Biochemist: The target is low specificity L-threonine aldolase, possibly one domain of it, and the binder is a 93-residue minibinder. How does the starting design sit?
Target sequence: MYSFINDYNEIAHPAVMDELNRLAGKRFQGYGTDELCASVAEQLKQRIGRPDADIHFFNGGTITNLTAISHVLRPHQAAIAVDSGHIAVHETGAIEATGHKVFTVKSESGKLTPALIEQVLAAHTDEHCVQPKLVYISNSTEIGTVYRKEELIALRKVCDQHGLLLFMDGARLASGLMSHASDLTIEDIAQLTDIFYIGGTKIGALTGEVLVILNPSLKSDFRFSIKQKGGLQAKGWLLAAQFKALFADDLYFKLGKHLNEMANNLADFFTQQGFEFLAPVESNQVFVILPDELATKLLAHYVLSSMPAPEVGKTCIRLCTSWSTTQQDVDAFINMFNSLR
Starting design: SDLFDEDDGATEEDVVEAYADFLKIMREVIKEYPNLKDMSEDEIYEIFAKKLREKFEEAGDFDEDNYEKIHKIFRRVFKRYMKYNYPFFFIFF

Co-folded model of the target and the binder:
């Protein structure tokens, strides 16, 4: 039975595996200094419409976040995140381990807004406070919502007004960009952020993320930060080759569309059955709210993430689709769910 | 399902009931212990296990053998939850 527990339980998309196999018997310079890394970096700069971007390959989201954030912050400076933010709740204090505070604000949508950011700034006014400096957002968010273009423009504007950096964690960026609720393009993200990363691990890479630095003031000595934090890979071409495959023939975006369609099919089923969601279903993550009795029956058959719903007597369950999720997997889940009612 | 163990003969009904007990106890523990994020998994489990035993004792016909059977299933439910849900445990509370 297919598991909807997460989006990284498969090894890699066949196109990624094929590209890695083509490297057999070939030799490259170490630490990302080879022609394959350079060629893929150039391809990505063109794809995002920013030939002036710096491109760096990483082997995981946590190492990407801690390296990027600690590089751009001085010791007295902090990141701002929503309370559900990955750096706040899912990285075992990785940012704090670099000596930097993560300041959180409550957000039901999983999104930061100019008003929330200004609230934080208003509470941090002198040298006795940590200085908020970096706005951290995820797209799609940790509760499966997505940013619209006007929302990202508004964030850019408040960041410019107050001298803040805007960082987008794109661990699920393919899902976010290909959402029916999104009008953002990857070019828009490259235009509106200081720094962001393109997640591969959750979309068909074996492993890998691409950090993109747009703001020139953040570029200097970044490879020293990568090495110091343990992220500089001897076989850098290993990571680049995967993104060569994912960005061939728009595969990255096709996979994002596919996993969203599978999630939409689950969401349509739950809606037809009269169930509510913790948040609008806009990505590959479905947070459905079920009565406790039904939730316990489902959890006896499926390994899924769950948490108490806000309403007593109800449980929130996460279903997560992946690039490999088939319509047959969705149909099998629906049949099992119906048998429990 | 990882909640079944061939050695103890757990039924689907047993697992569903143990999971229901777990969910109820979890809401009580979250409410009573605002410092859960500062505790080890073993410390958290001791709190859960104590509440499970209290529930059986309050039912008025406590049976040690029945408690031990349900406790084994409950422990597997707890381990699964902590494995797959620990970060989410603190997002909303």

Structural biologist: Binder helices 1 and 3 do most of the work. On helix 1, V16, Y19 and L23 lie along target T296, while R27 reaches target P308 and bonds to the backbone of A309, E311 and K314. On helix 3, R80 and N85 bond to target backbone, and F88 and F92 sit among target side chains. Both the structures and the outcomes we discuss are computer predictions, and nobody has measured binding.

Biochemist: The first design pairs P87->G with F93->Y. In the parent, P87 touches target H90 and F93, in the C-terminal tail, rests on target P308. Does it hold up?

Structural biologist: It scores far below the parent, which stays. The model doesn't settle on a trustworthy placement, so there are no new contacts to read. Glycine is more flexible than proline and has no side chain to offer H90, which may contribute, but the two replacements can't be separated.

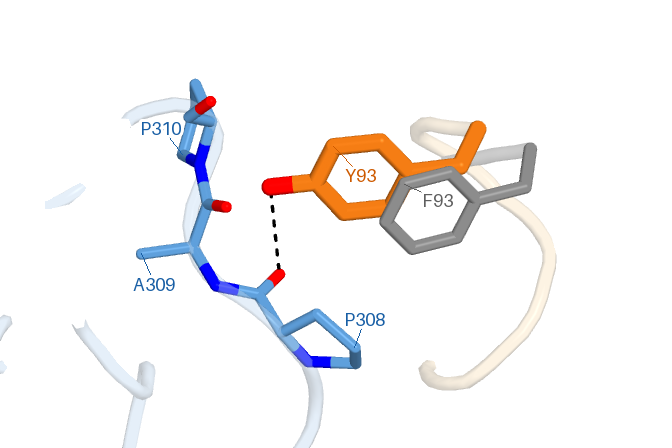
Close-up of binder F93->Y near target P308, A309 and P310, with the old side chain gray, the new one orange and the target's residues blue. Dashes in these pictures mark polar contacts in a single prediction; the description keeps to bonds found in a majority of the models.

Biochemist: Next come D14->E, I70->L and Y84->N. Only Y84 has steady contacts: its side chain lies on target I5 and V303, and its backbone bonds to S305. What happens?

Structural biologist: The calculation strongly disfavors the trio, and the parent is kept. Again the pose is unreliable. Asparagine is smaller and more polar than tyrosine, so it probably covers I5 and V303 less well, though the other two replacements may matter too.

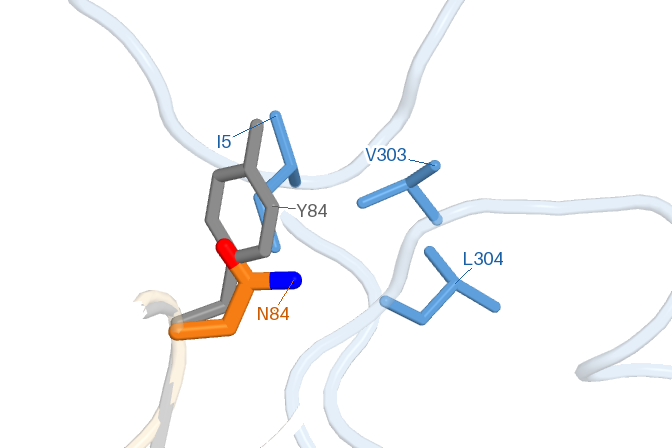
Close-up of binder Y84->N, laid onto the earlier design's pose, near target I5, V303 and L304.

Biochemist: Now A20->L, N85->S and F92->L. A20 only grazes target T296. N85 sits on S305 and S306 and bonds to the S306 backbone, and F92 lies against I143, L278 and M307.

Structural biologist: This design scores above the parent and replaces it. L20 now reaches D292 as well as T296, S85 keeps the bond to the S306 backbone, and L92 keeps L278 and M307 but leaves I143. Elsewhere, R27 trades P308 and two backbone bonds for a salt bridge with target D292. The larger side chain at 20 plausibly helps by filling space, but the credit belongs to the set.

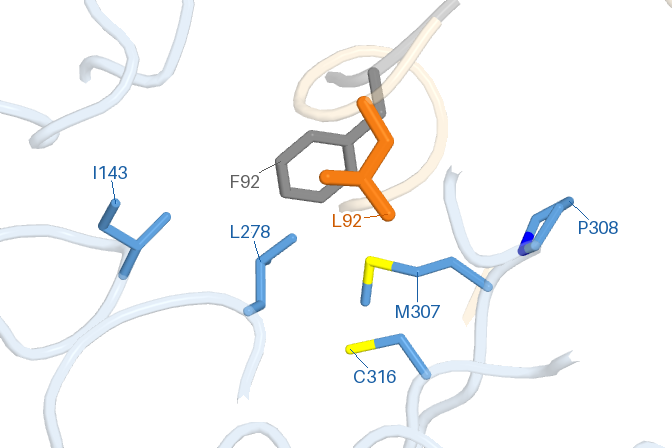
Close-up of binder F92->L near target I143, L278, M307, P308 and C316.

Biochemist: On that new parent, consider V16->S, Y81->Q and Y84->E. V16 covers target T296 and K297, Y81 lightly brushes S306, M307 and P308, and Y84 still holds I5, V303 and the S305 backbone.

Structural biologist: Computed to be very unfavorable, so the parent remains. S16 has only slight contact with T296 and K297, while Q81 gains a bond to S306 and E84 keeps its predecessor's contacts. R27 also returns to P308, giving up D292. The likeliest weak point is S16, which is smaller and more polar than valine, but that isn't isolated.

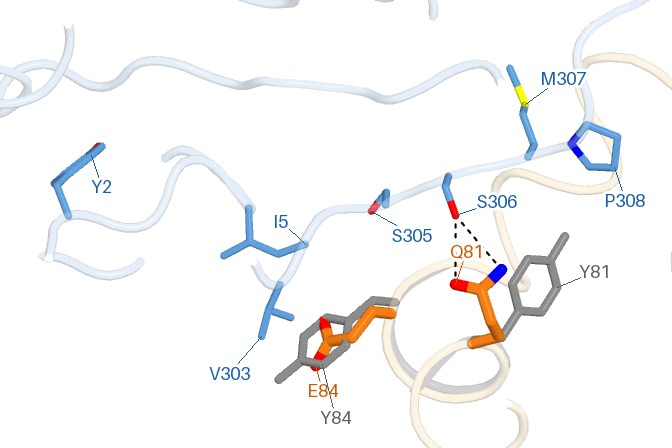
Close-up of binder Y84->E and Y81->Q near target Y2, I5, V303, S305, S306, M307 and P308.

Biochemist: What about R80->E with F93->L? R80 bonds to the backbone of target L299 and Y302 and lies on V303; F93 rests on P308.

Structural biologist: It falls far below the parent, which stands. No dependable pose emerges. Glutamate reverses the charge of arginine and is shorter, so it probably can't replace those backbone bonds, though F93->L may share the blame.

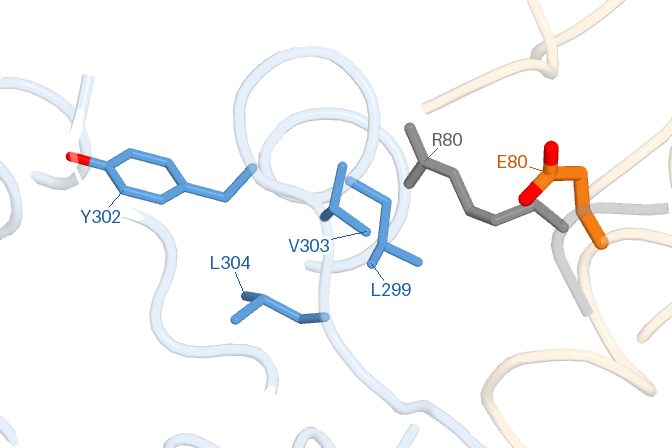
Close-up of binder R80->E near target L299, Y302, V303 and L304.

Biochemist: Then L20->H, R80->L and F89->Y. L20 covers target D292 and T296, R80 has the role you just described, and F89 touches P308.

Structural biologist: The calculation disfavors this one heavily too, and the parent is unchanged. The placement is untrustworthy. Leucine at 80 can't hydrogen-bond through its side chain, so the bonds to L299 and Y302 would be lost. How much the other two replacements add is unknown.

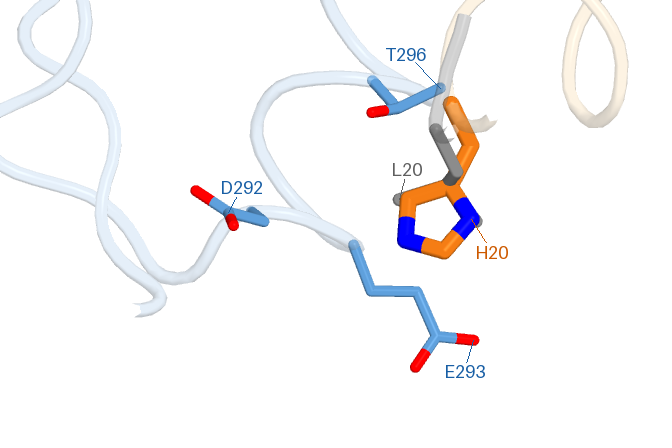
Close-up of binder L20->H near target D292, E293 and T296.

Biochemist: E12->L and L23->R are next. E12 bonds to target H301 and rests against it, while L23 covers D292 and T296.

Structural biologist: Far below the parent, so nothing carries forward. With no reliable pose, the cause is open. One inference is that leucine at 12 removes a polar partner for H301.

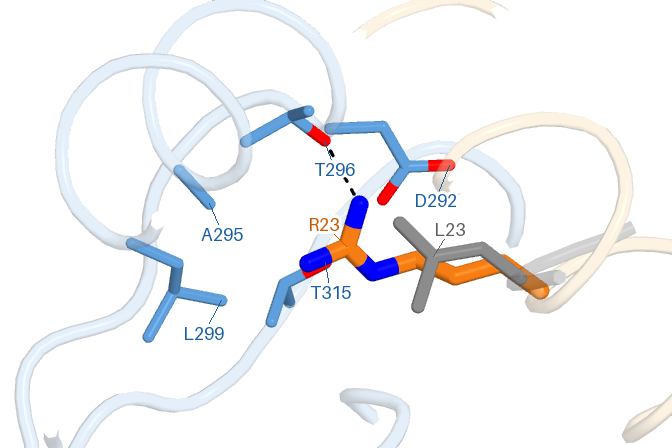
Close-up of binder L23->R near target D292, A295, T296, L299 and T315.

Biochemist: Would S85->D and F88->H do better? S85 touches S306 and bonds to its backbone, and F88 lies on target H90, S305 and R318.

Structural biologist: The pair scores below the parent, though not drastically, and the parent is retained. On paper the contacts look richer: D85 adds a bond to S306 itself and reaches S305, and H88 bonds to H90 and touches M307, although it leaves S305 and R318. These contacts don't explain the drop.

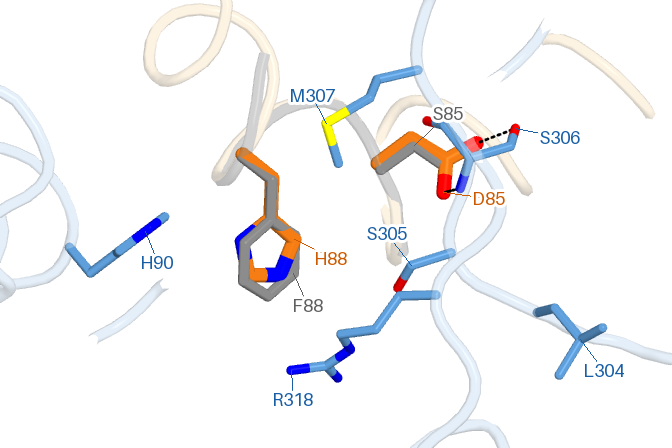
Close-up of binder S85->D and F88->H near target H90, L304, S305, S306, M307 and R318.

Biochemist: Now L23->F, Y81->Q and I91->M. L23 covers D292 and T296, Y81 only brushes S306, M307 and P308, and I91 sits on target S84.

Structural biologist: Essentially level with the parent, so the parent stays. F23 spreads over T296, L299, M307, P308 and T315, Q81 bonds to S306, and M91 moves to I143 and F287. R27 regains its backbone bonds to A309 and E311 but loses the D292 salt bridge, and F93 leaves P308. Gains and losses may simply offset.

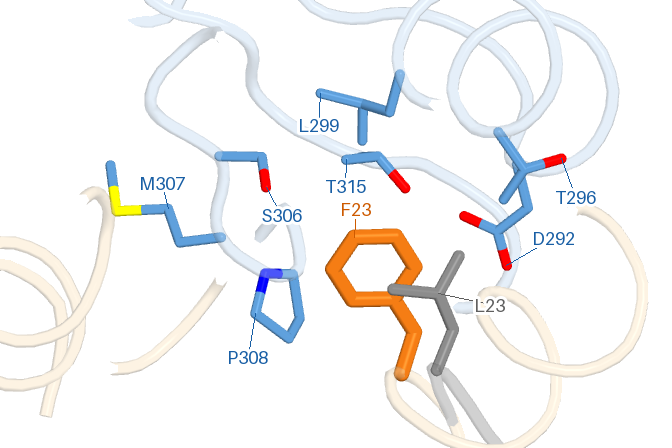
Close-up of binder L23->F near target D292, T296, L299, S306, M307, P308 and T315.

Biochemist: Consider F89->M with F93->Y. Both phenylalanines rest on target P308 in the parent.

Structural biologist: The calculation favors this pair, and it becomes the new parent. M89 touches M307 as well as P308, and Y93 stays on P308 while bonding to its backbone. R27 swaps its D292 salt bridge for P308 and the backbone of A309 and E311. Tyrosine's hydroxyl offers a bond phenylalanine can't make, a plausible help, but the two replacements share the credit.

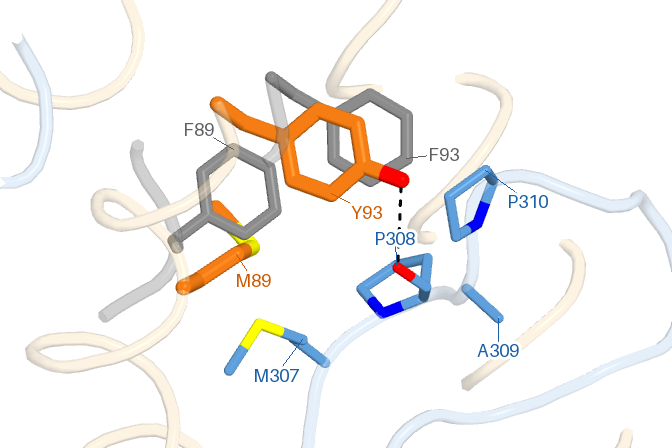
Close-up of binder F93->Y and F89->M near target M307, P308, A309 and P310.

Biochemist: On this parent, retry L23->F, Y81->Q and I91->M. L23 still covers D292 and T296, but Y81 now bonds to the S306 backbone and I91 sits on H90.

Structural biologist: This time the trio scores far below the parent, which is kept. F23 makes the same broad contacts as before and Q81 bonds to S306, while M91 shifts to S84 and I143. R27 returns to D292, losing its bonds to A309 and E311. That loss may matter, since the new parent has those bonds to lose, but the same replacements can clearly fare differently in another background.

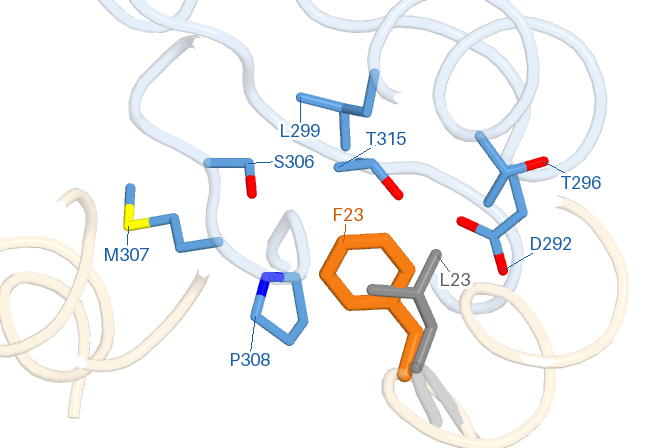
Close-up of binder L23->F in the new parent, near target D292, T296, L299, S306, M307, P308 and T315.

Biochemist: Next, L20->A, Y81->H and S85->N. L20 covers D292 and T296, Y81 bonds to the S306 backbone, and S85 bonds to both the side chain and backbone of S306.

Structural biologist: Computed to be very unfavorable; the parent holds. A20 has little more than a trace of contact with T296, H81 loses its bond, and N85 keeps only the backbone one while reaching S305. Alanine is probably too small to fill leucine's place, though all three sites weaken in some way.

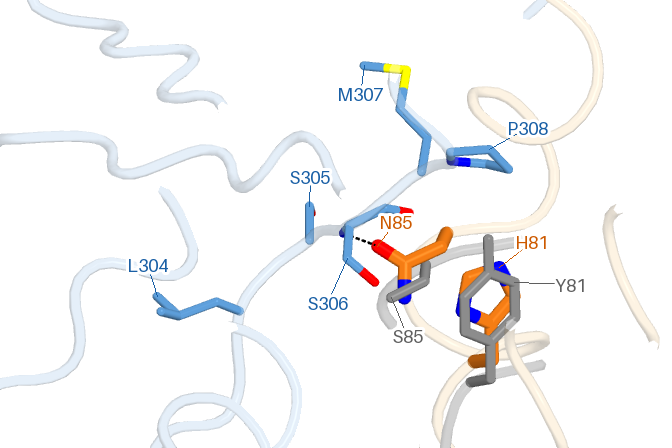
Close-up of binder S85->N and Y81->H near target L304, S305, S306, M307 and P308.

Biochemist: And R27->A, F88->I and L92->I? R27 touches P308 and V312 and bonds to the backbone of A309, E311 and K314. F88 lies on H90, S305 and R318, and L92 on L278 and M307.

Structural biologist: It scores below the parent, by a clear but not extreme margin, so the parent stays. A27 keeps only P308, I88 keeps only S305, and I92 holds both of its contacts. The clearest probable cost is at 27, where alanine can't make arginine's three backbone bonds.

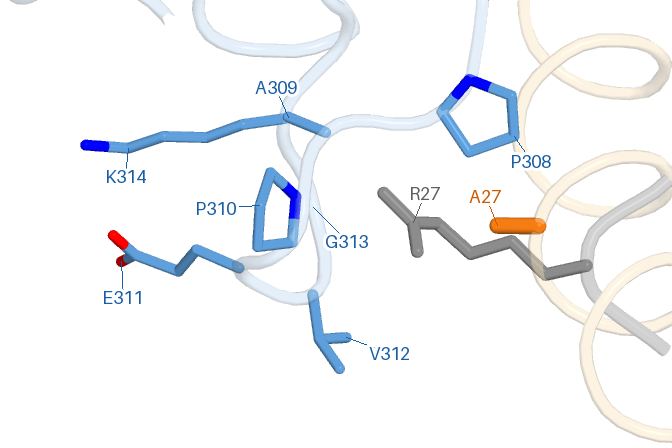
Close-up of binder R27->A near target P308, A309, P310, E311, V312, G313 and K314.

Biochemist: A smaller set: S85->N and I91->M. S85 bonds to S306 through both its side chain and backbone, and I91 sits on H90.

Structural biologist: Strongly disfavored, and the parent is unchanged. N85 loses the bond to the S306 side chain, and M91 hardly meets S84. The backbone bonds from Y84 to S305 and from P87 to H90 also vanish, which suggests that helix 3 sits less well. Which replacement is responsible stays unclear.

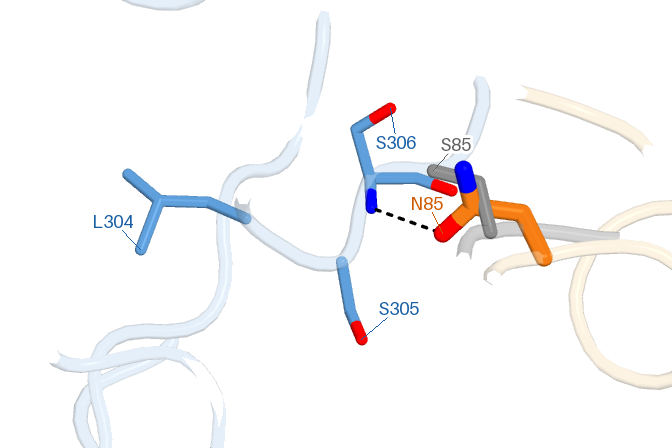
Close-up of binder S85->N near target L304, S305 and S306.

Biochemist: What of Y19->L, Y84->R and L92->H? Y19 covers T296 and L299, Y84 holds I5, V303 and the S305 backbone, and L92 lies on L278 and M307.

Structural biologist: Far below the parent, which remains. L19 keeps its contacts and adds A300, and R84 loses only I5, but H92 has no lasting contact at all. Histidine is more polar than leucine and probably suits the spot beside L278 and M307 poorly.

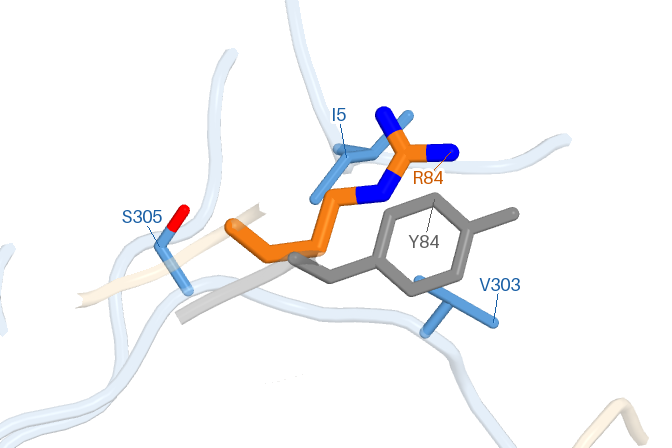
Close-up of binder Y84->R near target I5, V303 and S305.

Biochemist: Finally for these positions, L23->F with Y84->E. L23 covers D292 and T296; Y84 is as before.

Structural biologist: It comes out about even with the parent, so the parent is not replaced. F23 covers T296, L299, P308 and T315 but leaves D292. E84 keeps V303 and the S305 backbone while losing I5. The wider reach of the larger ring may balance what is lost.

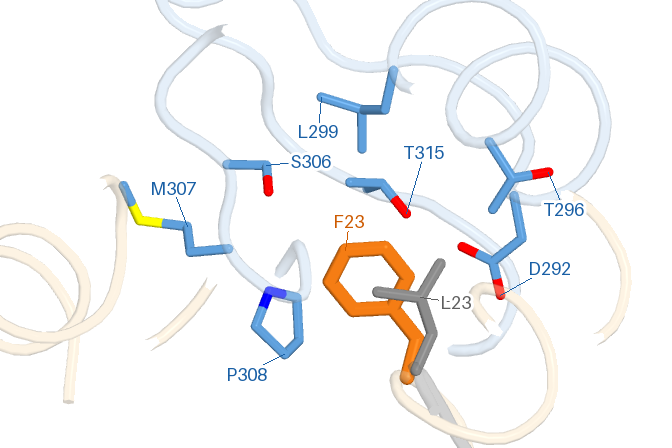
Close-up of binder L23->F near target D292, T296, L299, S306, M307, P308 and T315.

Biochemist: Which design stands as the overall best?

Structural biologist: The one that brought in M89 and Y93, on top of L20, S85 and L92. It is predicted to be far better than the start.
Final design: SDLFDEDDGATEEDVVEAYLDFLKIMREVIKEYPNLKDMSEDEIYEIFAKKLREKFEEAGDFDEDNYEKIHKIFRRVFKRYMKYSYPFMFILY

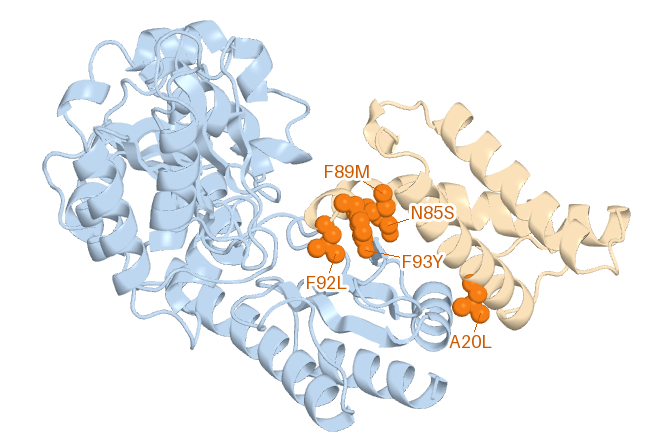
The whole final complex, target pale blue and binder pale orange, with the side chains that differ from the start as orange spheres.

Biochemist: So what does this target want from a binder?

Structural biologist: On helix 1, the predictions favor nonpolar side chains facing T296: valine at 16 and leucine at 20, where designs with alanine or histidine fall well short. At 23, leucine is the safe choice; phenylalanine breaks even in two designs and fails in one. E12 suits H301, and R27 earns its place through bonds to the backbone around A309 to K314.

On helix 3, keep R80 for the backbone of L299 and Y302; both designs that replace it do badly. Serine at 85 fits S306 better than asparagine or aspartate appear to, though always alongside other replacements. Position 92 wants a nonpolar side chain against L278 and M307, with leucine the best supported. Keep F88 broad and aromatic near H90 and S305. Y84 is a sound default, yet glutamate is tolerated once.

Near P308, M89 with Y93 is favored as a pair. Avoid shrinking or adding polarity where side chains cover T296, L278 or M307, and avoid losing the arginines' backbone bonds. Most replacements were tested in company, so treat each position's lesson as a lead, not a proof.